Mutations in a minibinder against an HPr family phosphocarrier protein

The target was an HPr family phosphocarrier protein from Bacillaceae.

Target sequence: MIEKKVTVLLKHGLQARAGSKFVEKASAFNSDINIIKNGRLVVGKSIMGVMTLAVRQGEEIYLTADGTDEQNAIVALETFLLNKE

Starting binder sequence: DNEAALLRGAGYKKLAARFVRDLKRQGARGQEVENRVNAFVFRMVRLAKSDENLDRFAAELMRLATEYQNQ

In silico complex, binder last:
């Protein structure tokens, strides 16, 4: 399992469009993906989970990946979250 | 096509409410709710012309779906 602290730089955070893209990208990996904000954990492959967390631009989260491709998942998803546009 | 029209105006609340009402009527629970909400949001992201209305729709949908799933 890898856990990494990420500051989300996406222009609109993880709202509907960006949240949908995050879930789509996360779903391509075999690893279990979670996002933790202020102690609240949601499943990163769930649009309901990701959107209810209401992550805004500039907020810090913990990204976790646990599985055979956990390293690739963390790199790809962090890169997505650090994309300002 | 009615979905796209409702999303363009102030109808996003009606669209979200109608979807959750259909979930309730059909007895969807647990993972099935998640799956159907996911599919619905993906479809609405493709149809939306306005990110503002899309975001308002998504917020209302999440509120209603979460409330339903906690019953």
């Amino acid at each position: 399992m890898i856990e990494k602290k990420v500051t989300v730089l996406l222009k609109h955070g993880l709202q509907a469009r960006a949240g949908s893209k995050f879930v789509e990208k996360a779903s391509a990996f075999n690893s279990d993906i979670n996002i933790i904000k202020n102690g609240r954990l949601v499943v990163g492959k769930s649009i309901m989970g990701v959107m209810t967390l209401a992550v805004r631009q500039g907020e810090e989260i913990y990204l976790t990946a646990d599985g055979t491709d956990e390293q690739n998942a963390i790199v790809a998803l962090e890169t997505f979250l650090l994309n300002k546009e | 096509d009615n979905e796209a029209a409702l999303l363009r105006g102030a109808g996003y609340k009606k669209l979200a409410a109608r979807f959750v009402r259909d979930l309730k009527r059909q007895g969807a629970r647990g993972q099935e709710v998640e799956n159907r909400v996911n599919a619905f949001v993906f479809r609405m992201v493709r149809l939306a012309k306005s990110d503002e209305n899309l975001d308002r729709f998504a917020a209302e949908l999440m509120r209603l779906a979460t409330e339903y799933q906690n019953q």

Every structure and outcome here reflects a computed view of the interface, not a laboratory measurement.

The first design made F42→Y in the binder's third helix and, relative to the starting template, was predicted to bind about the same. Tyrosine lay against target S20 and E24 just as phenylalanine had, so the added hydroxyl appeared to offer nothing. The template kept F42.

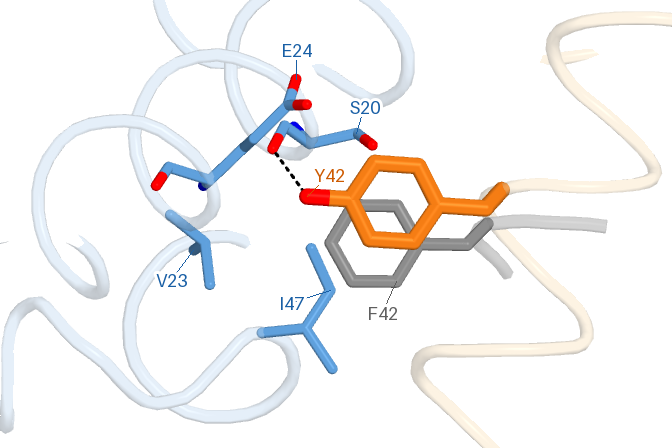
F42→Y beside target S20, V23, E24 and I47, with the old side chain gray, the new one orange and target residues blue. Dashes in these pictures mark polar contacts in a single prediction; a bond that most other predictions lack is treated as absent in the text.

After E34→W, also in helix 3, the binder showed a large loss in predicted affinity. Glutamate had hydrogen-bonded to target S46 and rested against target M48, whereas the variant could not be placed reliably on the target. The bulky indole may not have fitted there, and E34 stayed.

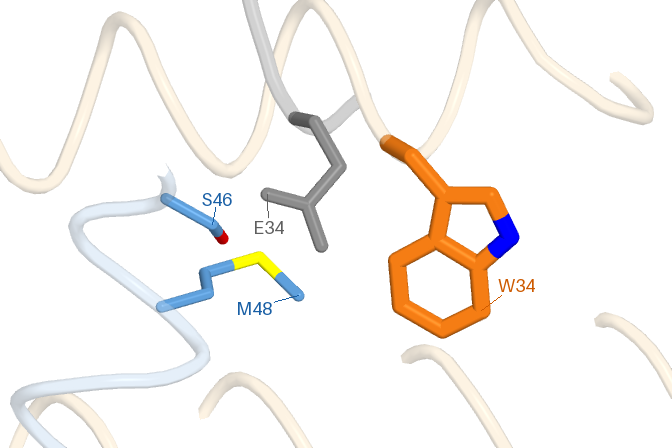
E34→W beside target S46 and M48.

Modelled binding by the F42→A design surpassed that of the template. Alanine gave up the ring's packing against target S20 and E24 and only grazed S20. Elsewhere, binder N38 exchanged its packing against target I47 for a hydrogen bond to the backbone of target K45, and binder A58 met target M51. Removing the ring may have let the helices settle more favorably. This design became the template.

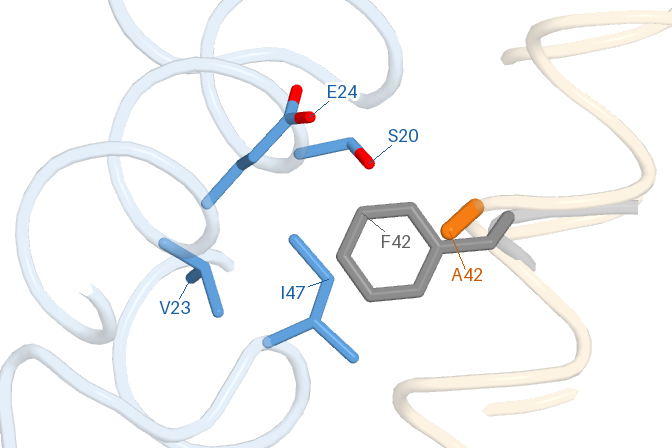
F42→A beside target S20, V23, E24 and I47.

Relative to the new template, L7→F in helix 1 was expected to bind about equally well. Neither side chain made lasting contact with the target, and the mutation was not kept.

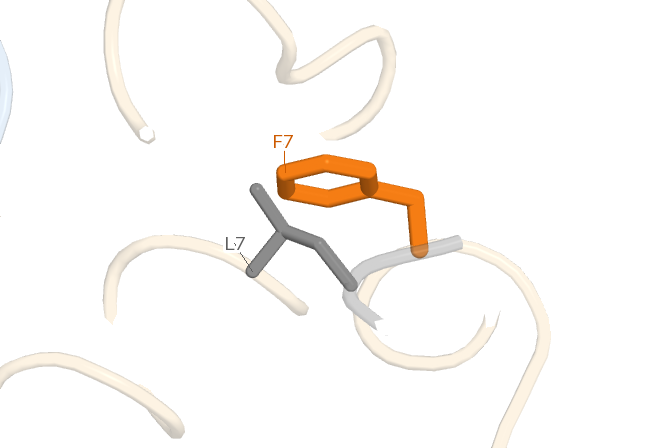
L7→F, with no target residue close enough to draw.

After D55→S in helix 4, computed affinity fell far below the template's. Aspartate had packed against target Q15 and hydrogen-bonded to the backbone of target A16. Serine made only a hydrogen bond to Q15, and binder A58 lost target M51. Serine was probably too short to reach the backbone, and D55 stayed.

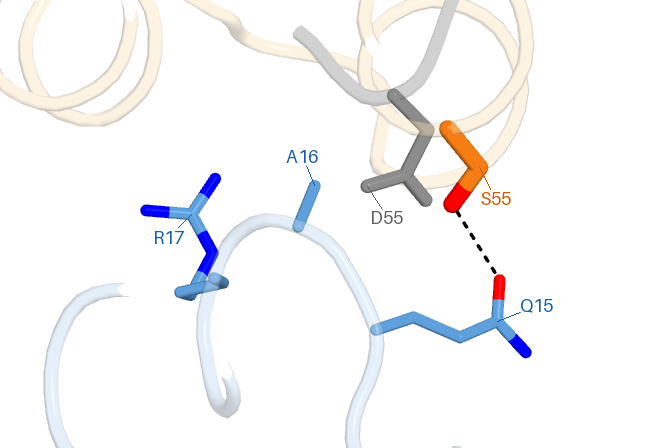
D55→S beside target Q15, A16 and R17.

Predicted binding by the design combining E34→Y with M62→Q trailed far behind the template's, and it was dropped. Binder E34 had engaged target S46 and M48, while binder M62, in helix 4, had nestled against target I47, M48 and M51. No dependable complex emerged for the variant. A large ring at 34 or a polar amide against that hydrophobic patch could each have been responsible.

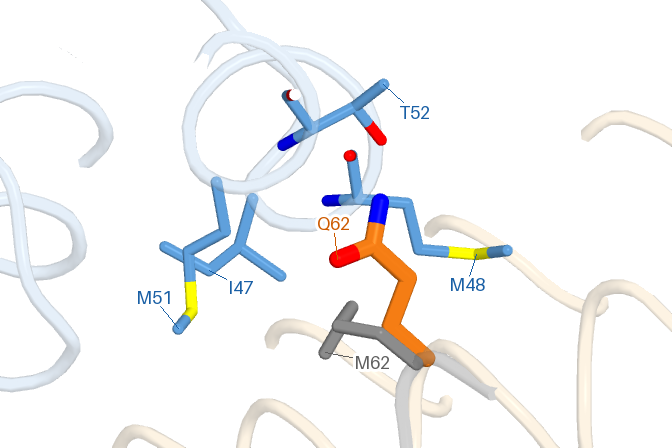
M62→Q beside target I47, M48, M51 and T52, with the variant laid onto the earlier design's pose.

Relative to the template, D55→N was predicted to bind better. Asparagine preserved aspartate's packing against target Q15 and its bond to the backbone of target A16, and added a hydrogen bond to Q15, although binder E34 slipped off target M48. The amide has aspartate's reach but can also donate hydrogen bonds, which plausibly let it hold both partners where serine held one. This design became the template.

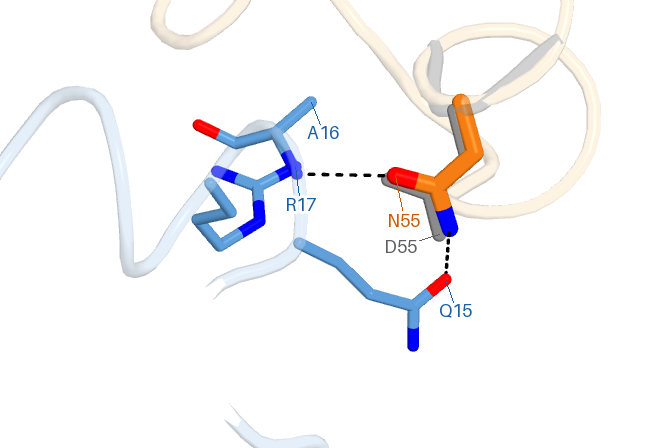
D55→N beside target Q15, A16 and R17.

After E34→H and T66→I together, the binder showed a gain in modelled affinity. Histidine kept the hydrogen bond to target S46 and added packing against target S46 and M48. In helix 4, isoleucine brushed target M48 and T52, where threonine had brushed only M48. The contacts suggested a benefit from a compact, hydrogen-bonding ring, but neither mutation was tested alone. Both entered the template.

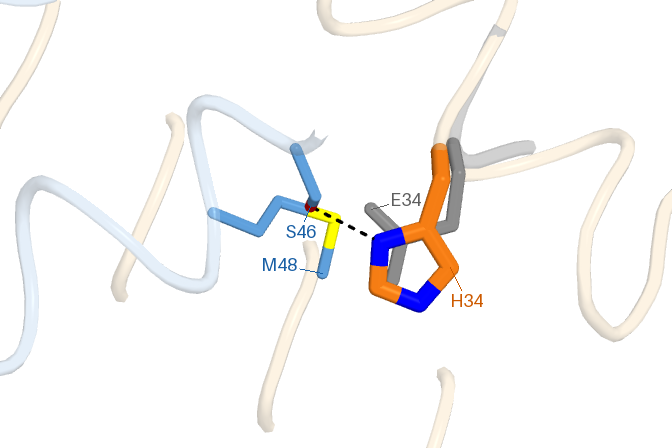
E34→H beside target S46 and M48.

Computed binding by the A65→V design, altered in helix 4, fell far short of the template's. Valine sat against target M48 as alanine had, and binder I66 now packed there too, but binder H34 lost M48 and binder M62 lost target I47. The branched side chain seemed to disturb a close fit, so A65 stayed.

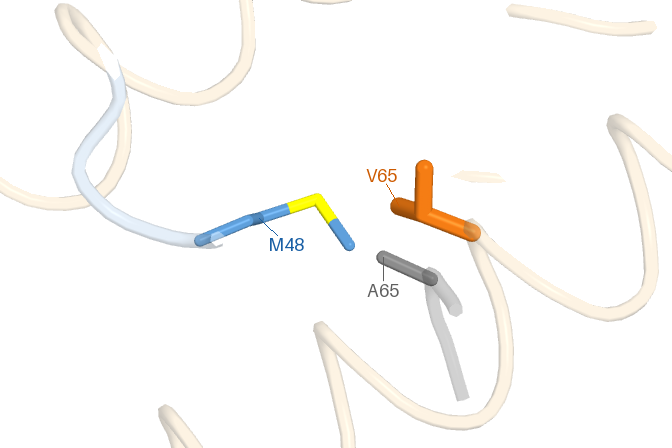
A65→V beside target M48.

Compared with the template, N35→R was predicted to bind much the same. Although it adjoined binder H34 in helix 3, neither asparagine nor arginine engaged the target consistently, and N35 remained.

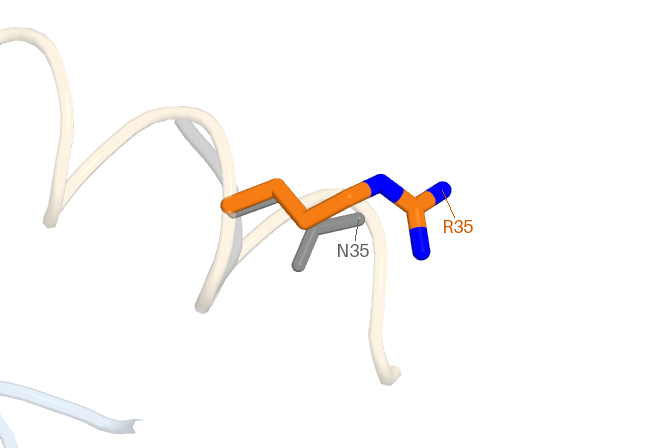
N35→R, with no target residue near enough to show.

After N2→S, in the loop at the binder's N terminus, expected affinity was level with the template's. Neither residue had a stable target contact, and the mutation was set aside.

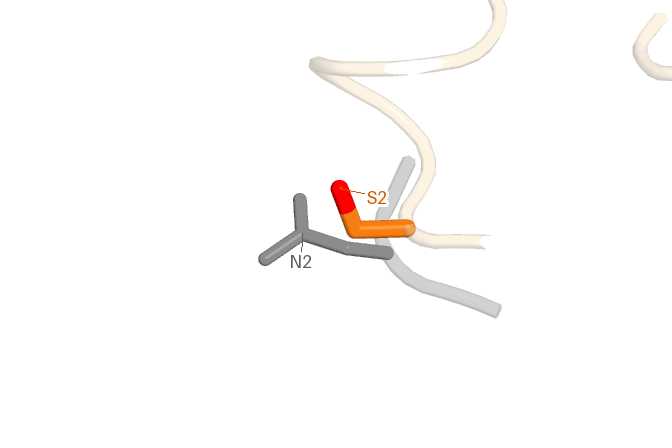
N2→S, with no target residue within drawing range.

Modelled binding by the design pairing K49→E with A65→V trailed the template's by a wide margin. Binder loop position 49 had no persistent target contact either way. Valine again took alanine's place against target M48, while binder M62 again lost target I47 and binder H34 lost its hydrogen bond to target S46. Valine was the likely cause, given its effect alone. Neither mutation was kept.

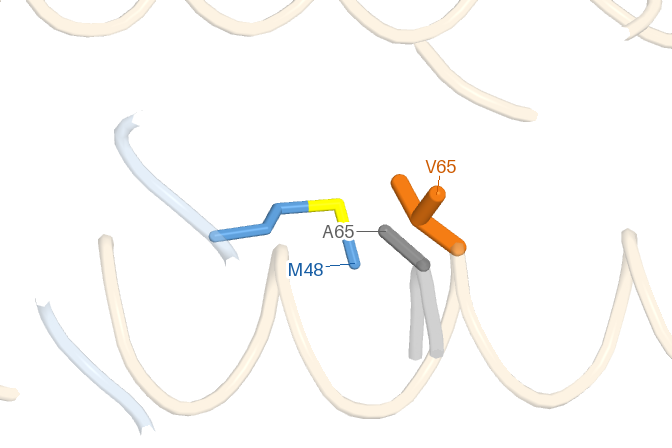
A65→V in the paired design, beside target M48.

Relative to the template, N38→E with V41→F, both in helix 3, was predicted to bind far worse. Asparagine had hydrogen-bonded to the backbone of target K45 and I47, whereas glutamate merely leaned on I47. Phenylalanine kept valine's contact with I47 and also reached target A16. Binder I66 gained packing against target T52, but binder A58 lost target M51. The missing backbone bonds, crowding by the ring, or both may have outweighed the new contacts. The template was unchanged.

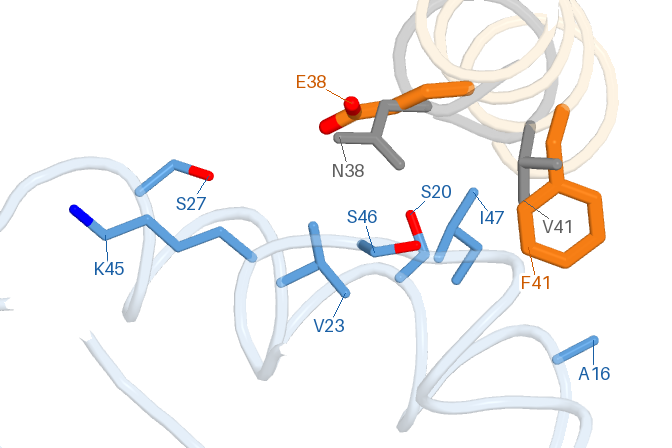
N38→E and V41→F among target residues including A16, K45, S46 and I47.

After H34→D and I66→T, the binder showed a loss in computed affinity. Aspartate still hydrogen-bonded to target S46 but lacked histidine's packing against target S46 and M48. Threonine skimmed M48 without isoleucine's light touch on target T52. Reduced packing was a reasonable explanation, though the two positions had again changed together. H34 and I66 stayed.

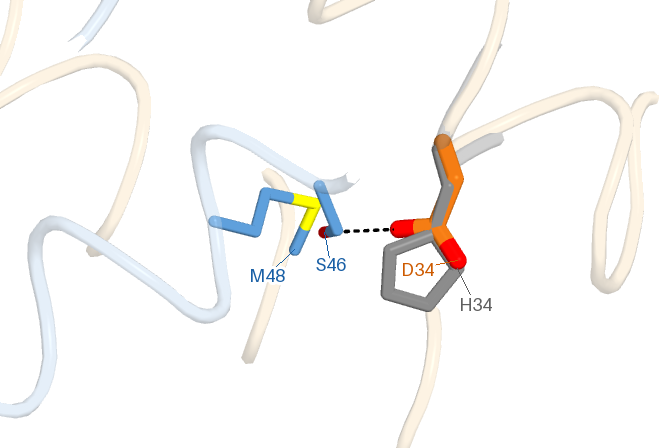
H34→D beside target S46 and M48.

Predicted binding by the Q69→M design resembled that of the template. Near the end of helix 4, both side chains only grazed target M48, probably too lightly for added hydrophobicity to matter. Q69 was retained.

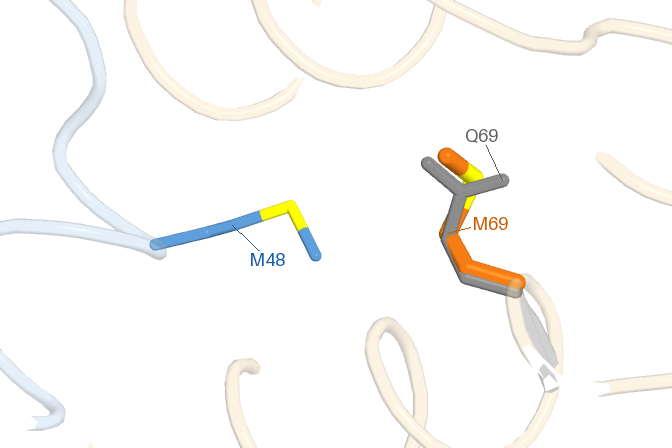
Q69→M beside target M48.

Against the template, A65→E was expected to bind far worse. Alanine had fitted against target M48, and the glutamate variant had no trustworthy placement. As with valine, size was a likely problem, perhaps compounded by a charge beside a nonpolar side chain. A65 remained.

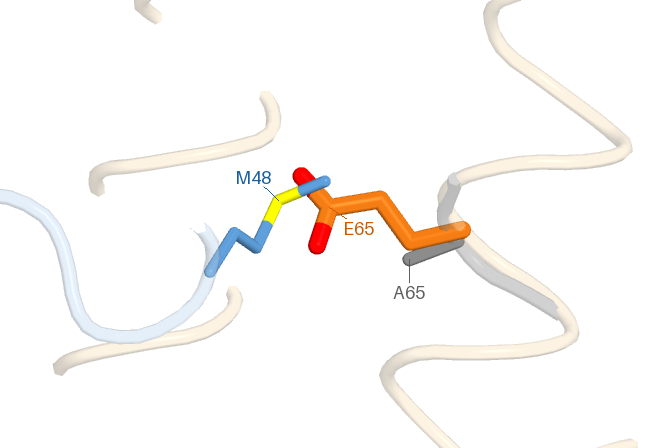
A65→E beside target M48, with the variant laid onto the earlier design's pose.

After K49→R, the binder showed parity with the template in modelled affinity. The loop residue kept its positive charge and still made no sustained target contact, and the mutation was not adopted.

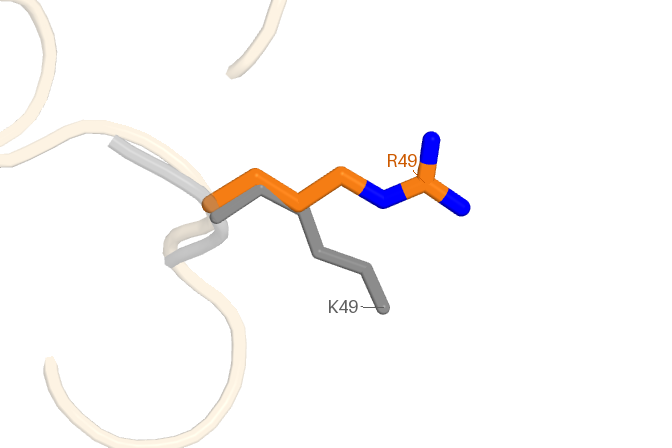
K49→R, with no target residue close enough to appear.

The best design overall carried E34→H, F42→A, D55→N and T66→I. It was predicted to bind far better than the starting binder, and its interface was modelled with confidence.

Final binder sequence: DNEAALLRGAGYKKLAARFVRDLKRQGARGQEVHNRVNAFVARMVRLAKSDENLNRFAAELMRLAIEYQNQ

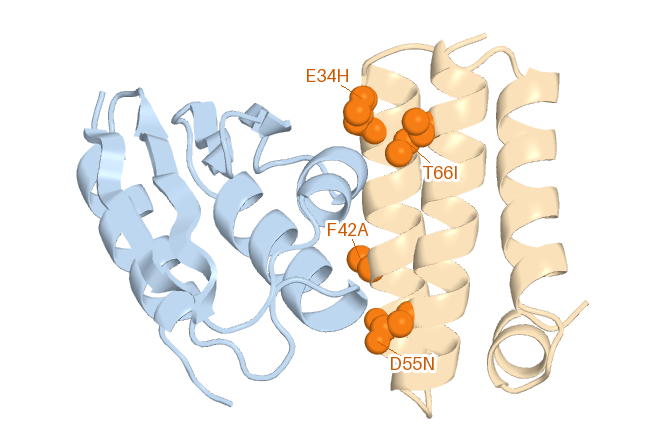
The final complex, with the target pale blue, the binder pale orange and the side chains that differ from the start as orange spheres.

The predictions favored a binder whose third and fourth helices covered target I47, M48 and M51 with closely fitting nonpolar side chains. Binder V33, V37 and A65 met target M48, binder V41 met target I47, binder A58 met target M51, and binder M62 spanned all three. Polar contacts flanked this patch: binder N38 bonded to the backbone of target K45 and I47, and binder H34, favored together with I66, bonded to target S46. Asparagine was preferred at binder position 55, where it held both target Q15 and the backbone of target A16. Target R17 formed a salt bridge with binder D51 and contacted binder V45 and L54, although those positions were never varied.

The predictions also favored alanine at binder positions 42 and 65. They disfavored valine or glutamate at 65, tryptophan at 34 and serine at 55, along with the pairs E34→Y with M62→Q, N38→E with V41→F, and H34→D with I66→T. Single mutations outside the interface or at its fringe, at binder positions 2, 7, 35, 49 and 69, left expected binding about the same.